# Refining an antibody Fv against a helix-turn-helix regulator

The target is a helix-turn-helix transcriptional regulator from Eubacteriales.

Target sequence (residues named without a prefix): MKLTPLRKRRVKAGMSEDLVADYLGITKGSLSMIERGHDNLRLEYAAKLSKLYKCTVDDICRDLGVL

Starting Fv (heavy chain H: and light chain L:, each numbered sequentially): VH: QVQLVQSGAEVKKPGASVKVSCKASGYTFTLLSTHWVRQAPGQGLEWMGYIHPDTGNTKYNEKFKGKATMTSDTSASTAYMELSSLRSDDTAVYYCARLADPGIILAYWGQGTTVTVSS VL: DIVMTQSPSTLSASVGDRVTITCKASQSVFRRLAWYQQKPGKAPKLLISDGHNLASGVPSRFSGSGSGTEFTLTISSLQPDDFATYFCQQYYARPVTFGQGTKLEIK

Folding the sequences together gives this model.
């Protein structure tokens, strides 16, 4: 499993893909694709992840290479 | 403040169905999943599944697939759980619950709805 | 599924006692462990998250410890309001699962 910047953030928070996907209301596969940079991240999901991982939306955007 | 208010107690005969409601207030209903938890008499708590109103996505504990159907009405900020083909061992208290925000833990609970299935 | 096993099933104690309830997971749940208090006819109330974090409004006589597979809930000086049933819950893996409960009764 490749540890992308966003995936590292989830792992550092000690959270499984299943439960973060459940929090967002998406599938585990969709979360994996987002973490690997293959899918666009909706703004609402970026806001939720920043709260969950205790970081900024800018941090999430940086992780995904859009800042 | 976050509130989850459930519909009242139900008494049903075997073979019937029941639909329990859970009206949410104090938060944006569409942004967070609503979970359902069962507690049968003399038993512990069992997670049944959730519905995420924004996406319409559901997840069910395998134990309850085919028994429970979870839906929501976003205009009424209300989640529903329907139990079909009721049996006496479906007698339980059914809770709706919401995750902490942020968090992945069930922090807010409805008052519970007692469903009694009597033969 | 991750099986959560609580011990004891029933615990009799007196006001002022120190009590300890144990929860064991069938595999590591890291720190993703919660404790709930439930009184008859009421919904569960969250006491502790992540193994040790007290929820808002929970008295400091409640404490939690442990990680991985073994966790404890401690009440340092039992009060009349503490007689209830206690559940642990893991939220590391789906499905989230609960212990079978520990009923704390007045002696």
């Amino acid at each position: 499993m490749k540890l992308t910047p966003l995936r590292k953030r989830r792992v550092k928070a000690g959270m499984s893909e299943d439960l973060v996907a459940d929090y967002l209301g998406i599938t585990k596969g969709s979360l994996s694709m987002i973490e690997r940079g293959h899918d666009n991240l909706r703004l609402e999901y970026a806001a939720k992840l920043s709260k969950l991982y205790k970081c900024t939306v800018d941090d999430i955007c940086r992780d995904l290479g859009v800042l | 403040q976050v509130q989850l208010v459930q519909s009242g107690a139900e008494v049903k005969k075997p073979g019937a169905s029941v639909k329990v409601s859970c009206k949410a207030s104090g938060y944006t209903f569409t942004l967070l999943s609503t979970h359902w938890v069962r507690q049968a008499p003399g038993q512990g708590l069992e997670w049944m599944g959730y519905i995420h109103p924004d996406t319409g996505n559901t997840k069910y504990n395998e134990k309850f697939k085919g028994k429970a159907t979870m839906t929501s009405d976003t205009s009424a900020s209300t989640a529903y759980m329907e139990l079909s083909s009721l049996r006496s061992d479906d007698t339980a208290v059914y809770y709706c619950a919401r995750l902490a925000d942020p968090g992945i833990i069930l922090a807010y609970w409805g008052q519970g709805t007692t469903v009694t299935v009597s033969s | 599924d991750i099986v959560m096993t609580q011990s004891p099933s029933t615990l009799s104690a007196s006001v002022g006692d120190r009590v300890t309830i144990t929860c064991k997971a069938s595999q590591s749940v890291f720190r993703r462990l919660a404790w709930y208090q439930q009184k008859p006819g009421k919904a569960p109330k969250l006491l502790i998250s992540d193994g040790h974090n007290l929820a808002s409004g929970v008295p400091s006589r409640f404490s939690g410890s442990g990680s991985g597979t073994e966790f404890t809930l401690t009440i340092s000086s039992l009060q009349p309001d503490d007689f209830a049933t206690y559940f642990c819950q893991q939220y590391y893996a789906r499905p989230v699962t609960f212990g079978q409960g520990t009923k704390l009764e007045i002696k």

All structures and outcomes here are computed predictions, not measurements, and real binding may differ.

## H:H52I and H:I104N

Q: Tighter or looser binding after H:H52I and H:I104N?

A: Looser, the prediction says, so the starting design remains our reference. There, H:His52 rests against Gly25, and H:Ile104 nestles among Met15, Leu19 and Tyr23. The candidate cannot be placed reliably, leaving its contacts unknown. Polar asparagine plausibly suits that greasy patch poorly, but either change could be responsible.

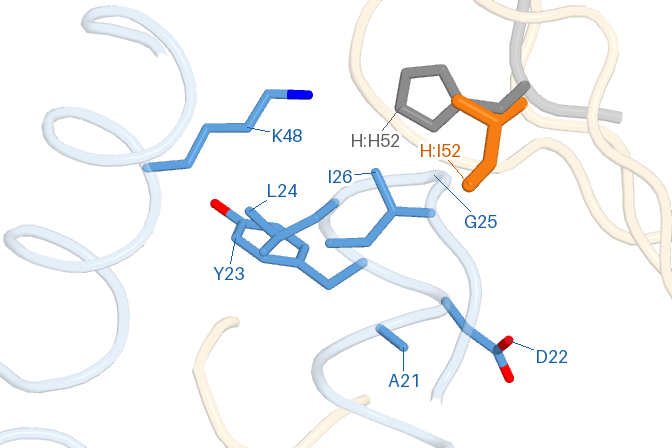
H:H52I near Gly25 and Lys48, overlaid on the reference pose, with the old side chain gray, the new one orange and target residues blue. Here and below, any dashes link polar atoms that lie close in one sampled model; only those that persist from model to model count as bonds in the text.

## H:T55N

Q: If H:T55N were the only difference from the reference, would binding remain the same?

A: Yes, predicted binding is about the same, and the reference stays. H:Thr55 hydrogen-bonds to the Gly25 backbone. Asparagine could do likewise, but the candidate's position is too uncertain to tell.

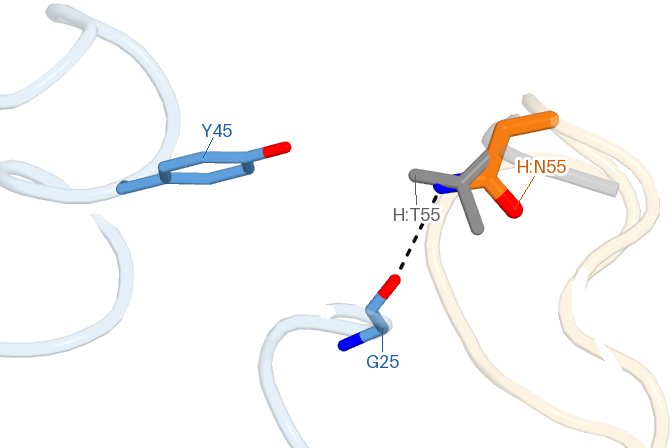
H:T55N beside the target's Gly25 and Tyr45.

## H:P102E

Q: Should H:P102E go into the affinity-maturation round?

A: It is optional; modelled binding seems unaffected, and the change is left out. H:Pro102 lies against Lys51. Glutamate might pair with that lysine, but no dependable structure emerges to show such a salt bridge.

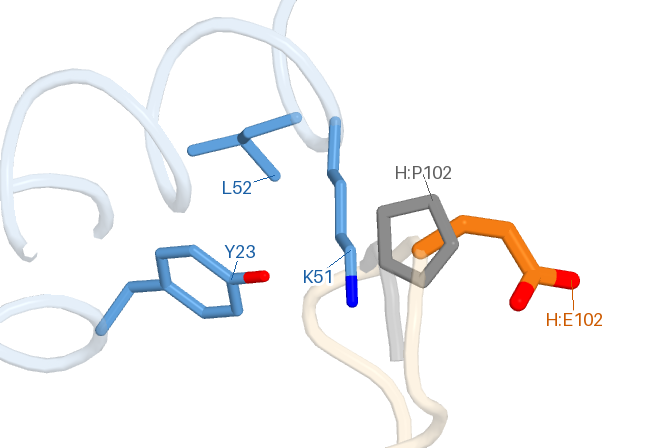
H:P102E with the target's Tyr23, Lys51 and Leu52.

## H:D101E and L:R32H

Q: Is binding tighter or looser with H:D101E and L:R32H?

A: It is expected to be looser, so neither is kept. H:Asp101 hydrogen-bonds to Tyr23, while L:Arg32 bonds to the Ala13 backbone and leans on Met15. Lengthening the acid or shortening the base could spoil those contacts, though the changes are untested separately and the new binding geometry is unresolved.

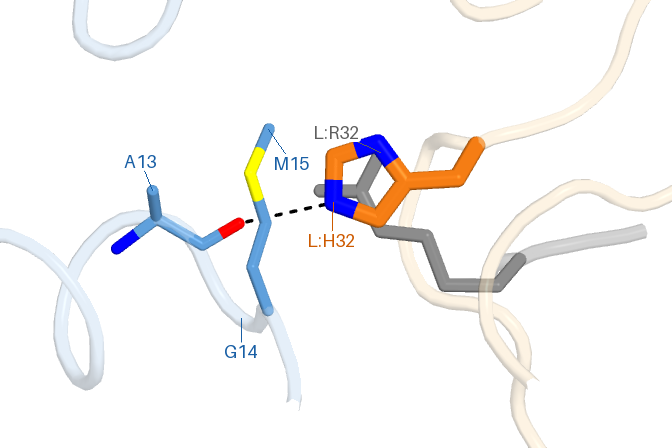
L:R32H alongside the target's Ala13, Gly14 and Met15.

## L:V96Y

Q: With L:V96Y as the sole difference, would binding stay the same?

A: No, predicted binding increases, and this candidate becomes the reference. In the light chain's third binding loop, L:Val96 only grazes Leu19. Tyrosine reaches further, lying against Asp22 and hydrogen-bonding to both that residue and the Asp18 backbone. A long ring with a polar tip appears well suited to this acidic stretch of helix.

Elsewhere, H:Asp101 gains a salt bridge to Lys51, L:Phe30 meets Gly14 and L:Arg32 meets Leu19. H:Leu99 eases away from Tyr23, and H:Ile104 from Met15.

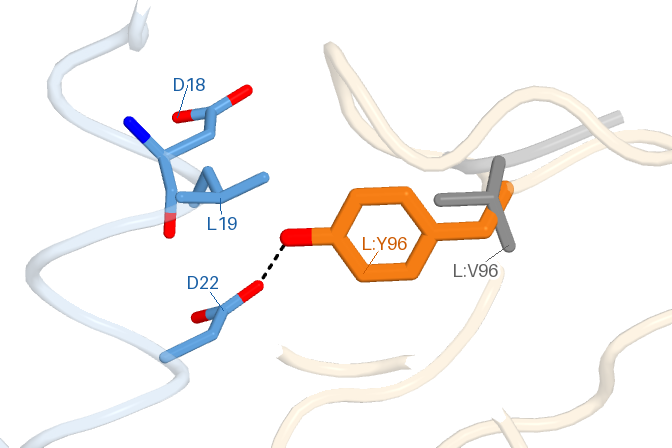
L:V96Y next to the target's Asp18, Leu19 and Asp22.

## L:R94S

Q: Does L:R94S belong in the affinity-maturation round?

A: Yes; it boosts predicted binding and joins the reference. L:Arg94 forms salt bridges with Asp18 and Asp22. Serine gives these up, but still touches Asp18 and bonds to it through its own backbone. H:Lys59 now pairs with both acids, suggesting that removing the bulky arginine lets a better-placed positive charge take over.

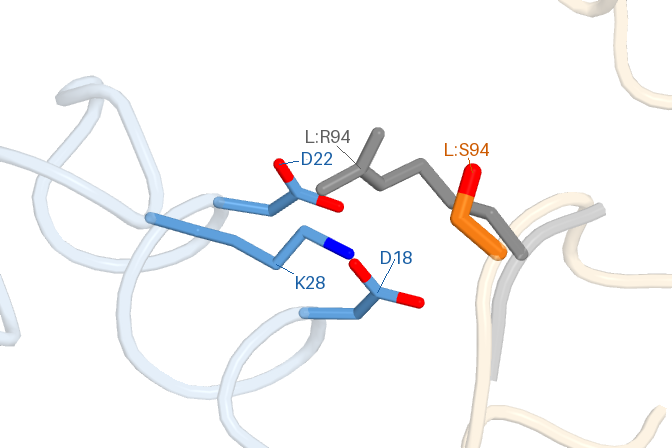
L:R94S with the target's Asp18, Asp22 and Lys28.

## H:D101S and L:Y91R

Q: Tighter or looser after H:D101S and L:Y91R?

A: Far looser, as modelled, and both are dropped. Serine loses the hydrogen bond to Tyr23 and salt bridge to Lys51 that H:Asp101 provides. L:Arg91, like the tyrosine it replaces, merely brushes Leu19. H:His52 gains contacts, but others go, including the H:Leu31 backbone bond to Lys48. Losing the aspartate is the more visible explanation, although the arginine may contribute.

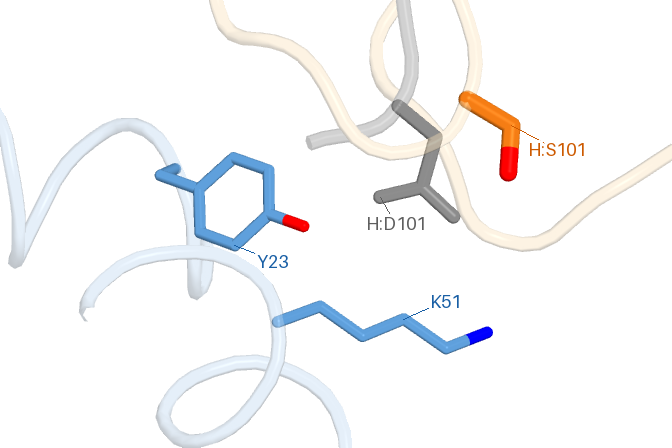
H:D101S near the target's Tyr23 and Lys51.

## H:D54Y

Q: If only H:D54Y changed, would binding hold steady?

A: No, it is predicted to decrease, so aspartate stays. H:Asp54 sits near Glu44, an apparently unfavorable pairing of like charges. Tyrosine removes that repulsion, touches Glu44 and Arg42, and hydrogen-bonds to the arginine. These contacts look helpful and do not explain the result.

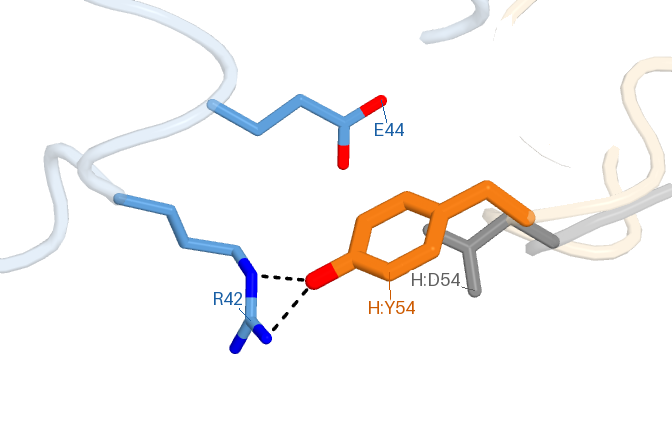
H:D54Y beside the target's Arg42 and Glu44.

## L:L33V

Q: Should affinity maturation take up L:L33V?

A: It is optional; computed binding is essentially unchanged, and the reference keeps L:Leu33. Neither side chain makes lasting contact with the target, which probably explains why this conservative swap matters little.

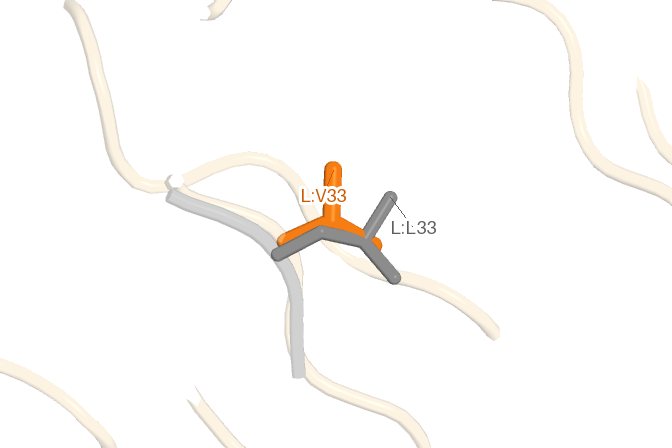
L:L33V, with no target residue close enough to draw.

## L:S94Y

Q: Does L:S94Y tighten or loosen binding?

A: It loosens predicted binding, so serine is retained. Tyrosine spreads across Asp18, Leu19 and Asp22 and hydrogen-bonds to Asp22, but serine's backbone bond to Asp18 disappears. Asp22 also trades its bond with H:Tyr50 for bonds with H:Ser33 and H:His35, while H:Leu31 releases Lys48. As with arginine, bulk here seems to disturb a better arrangement of neighbors.

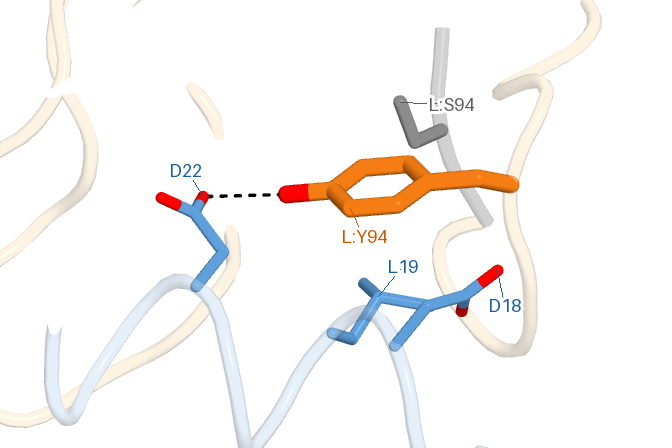
L:S94Y with the target's Asp18, Leu19 and Asp22.

## L:Y96L

Q: Would binding remain the same with L:Y96L alone?

A: No, it is expected to fall sharply, and tyrosine stays. Leucine settles against Leu19 but cannot reproduce the hydrogen bonds from L:Tyr96 to Asp22 and the Asp18 backbone. The bridge from H:Asp101 to Lys51 also vanishes, while some hydrophobic contacts seen with valine return. Together, valine and leucine suggest that a greasy side chain is insufficient here.

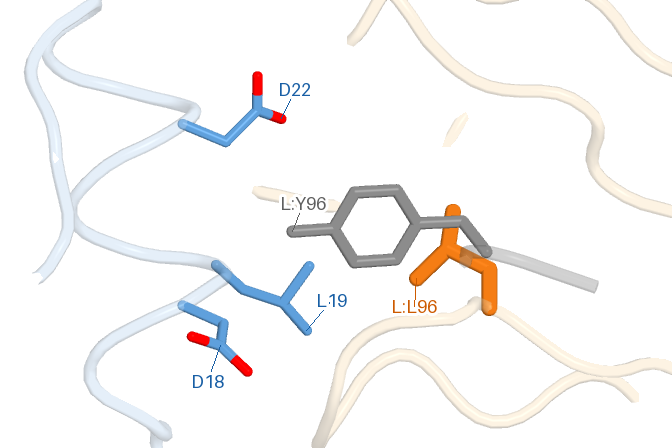
L:Y96L near the target's Asp18, Leu19 and Asp22.

## H:H52Y and L:A93N

Q: Should H:H52Y and L:A93N enter the affinity-maturation round?

A: Yes; together they strengthen modelled binding and form the new reference. H:Tyr52 preserves histidine's contact with Gly25, extends to Leu24 and hydrogen-bonds to Lys48. Where L:Ala93 only skims Ser16 and Asp18, asparagine hydrogen-bonds to Ser16. Both appear to bring a polar group within reach of a partner, so neither can claim sole credit.

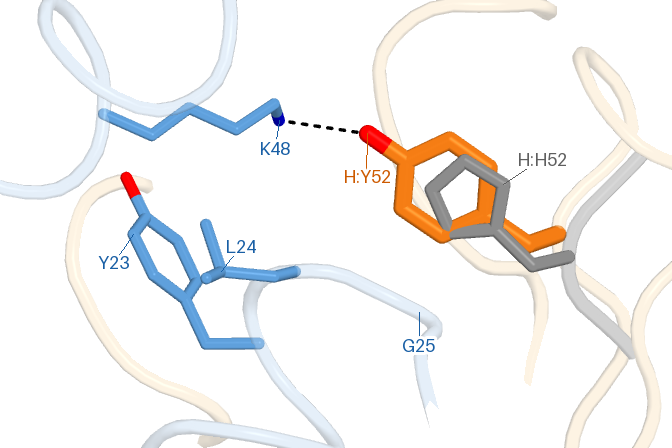
H:H52Y among the target's Tyr23, Leu24, Gly25 and Lys48.

## H:L99N and H:L106F

Q: Tighter or looser with H:L99N and H:L106F?

A: Neither, really, according to the prediction, so the reference stands. H:Asn99 stays at the fringe of Tyr23, as leucine does, and neither H:Leu106 nor its replacement engages the target consistently. H:Ile104 picks up contact with Asp22 while H:Pro102 loses Lys51, possibly an even trade.

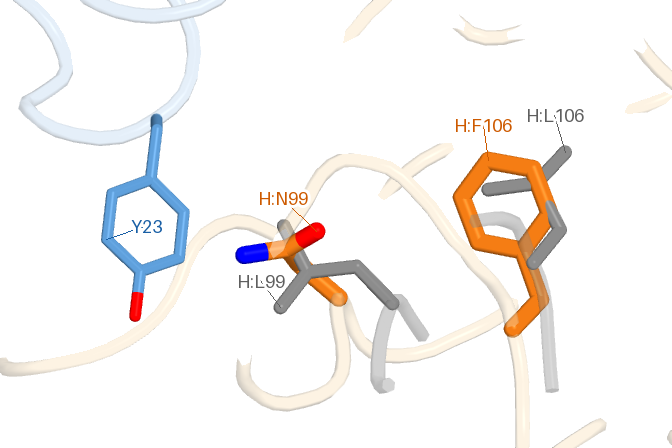
H:L99N and H:L106F with the target's Tyr23.

## H:Y50D

Q: If H:Y50D were the only change, would binding be the same?

A: No, predicted binding drops steeply, and the change is discarded. H:Tyr50 rests against Asp22 and hydrogen-bonds to it. Aspartate replaces that partnership with a nearby negative charge, which likely repels Asp22. L:Tyr96 also loses its bond to the Asp18 backbone, though L:Ser94 gains one to Asp18.

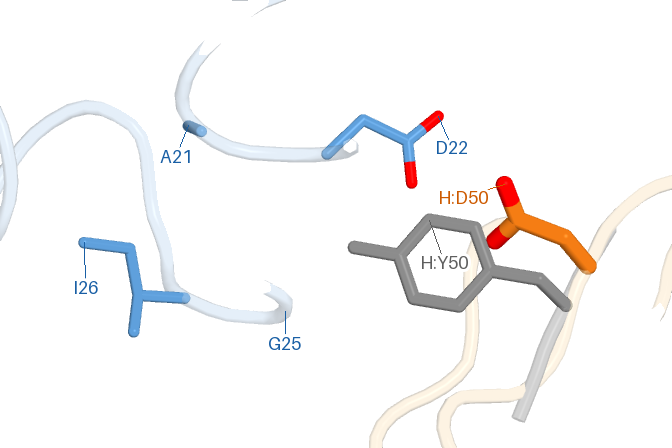
H:Y50D beside the target's Ala21, Asp22, Gly25 and Ile26.

## H:L99N and L:F30N

Q: Are H:L99N and L:F30N worth including in affinity maturation?

A: Yes; the pair improves predicted binding, and both are kept. L:Asn30 sits against Gly14, which phenylalanine by now only grazes, perhaps because a smaller, polar side chain fits this loop better. H:Asn99, like leucine, scarcely reaches Tyr23. Nearby, H:Ile104 gains contact with Asp22 and L:Tyr91 with Leu19. The earlier neutral pairing of H:L99N with H:L106F hints that L:F30N matters, but no candidate isolates it.

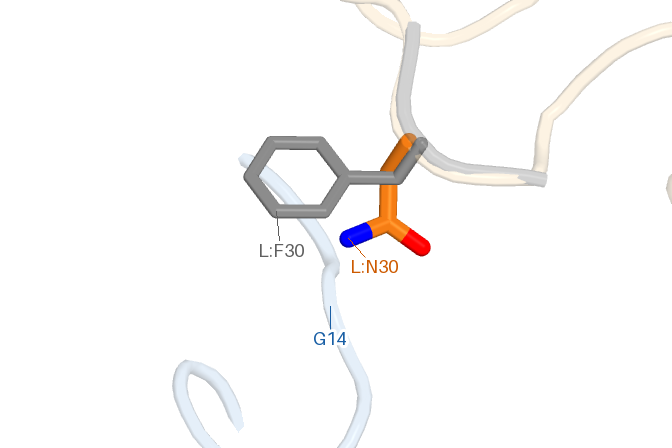
L:F30N next to the target's Gly14.

## The resulting design

The best design carries H:H52Y, H:L99N, L:F30N, L:A93N, L:R94S and L:V96Y. It is predicted to bind far better than the start, with a confidently modelled interface.

Final sequence: VH: QVQLVQSGAEVKKPGASVKVSCKASGYTFTLLSTHWVRQAPGQGLEWMGYIYPDTGNTKYNEKFKGKATMTSDTSASTAYMELSSLRSDDTAVYYCARNADPGIILAYWGQGTTVTVSS VL: DIVMTQSPSTLSASVGDRVTITCKASQSVNRRLAWYQQKPGKAPKLLISDGHNLASGVPSRFSGSGSGTEFTLTISSLQPDDFATYFCQQYYNSPYTFGQGTKLEIK

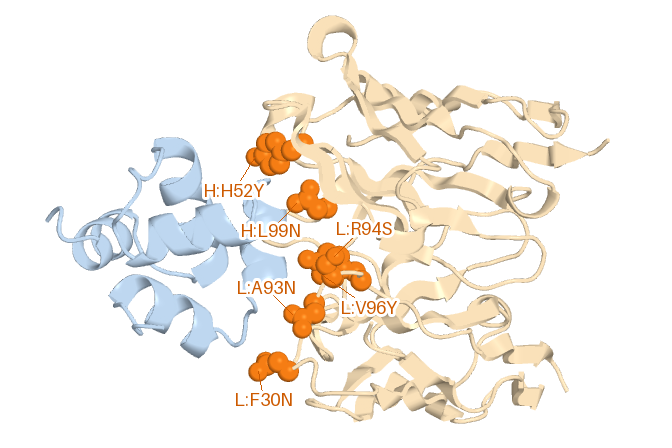
The final complex, with the target pale blue, the binder pale orange and side chains that differ from the start as orange spheres.

## What this target wants

The predictions favor hydrogen-bond donors around Asp18 and Asp22: H:Tyr50 and L:Tyr96, with H:Lys59 supplying positive charge and a small L:Ser94 apparently leaving it room. Hydrophobic H:Ile104 and H:Pro102 cover Leu19, Tyr23 and Leu52, while acidic H:Asp101 engages Tyr23 and Lys51.

Around the edges, they favor polar side chains that reach a partner: H:Tyr52 at Lys48, L:Asn93 at Ser16 and L:Asn30 at Gly14, each supported only by paired changes.

The predictions argue against an acid in place of H:Tyr50, valine or leucine in place of L:Tyr96, bulk in place of L:Ser94, and tyrosine in place of H:Asp54, even where the replacement offers new contacts.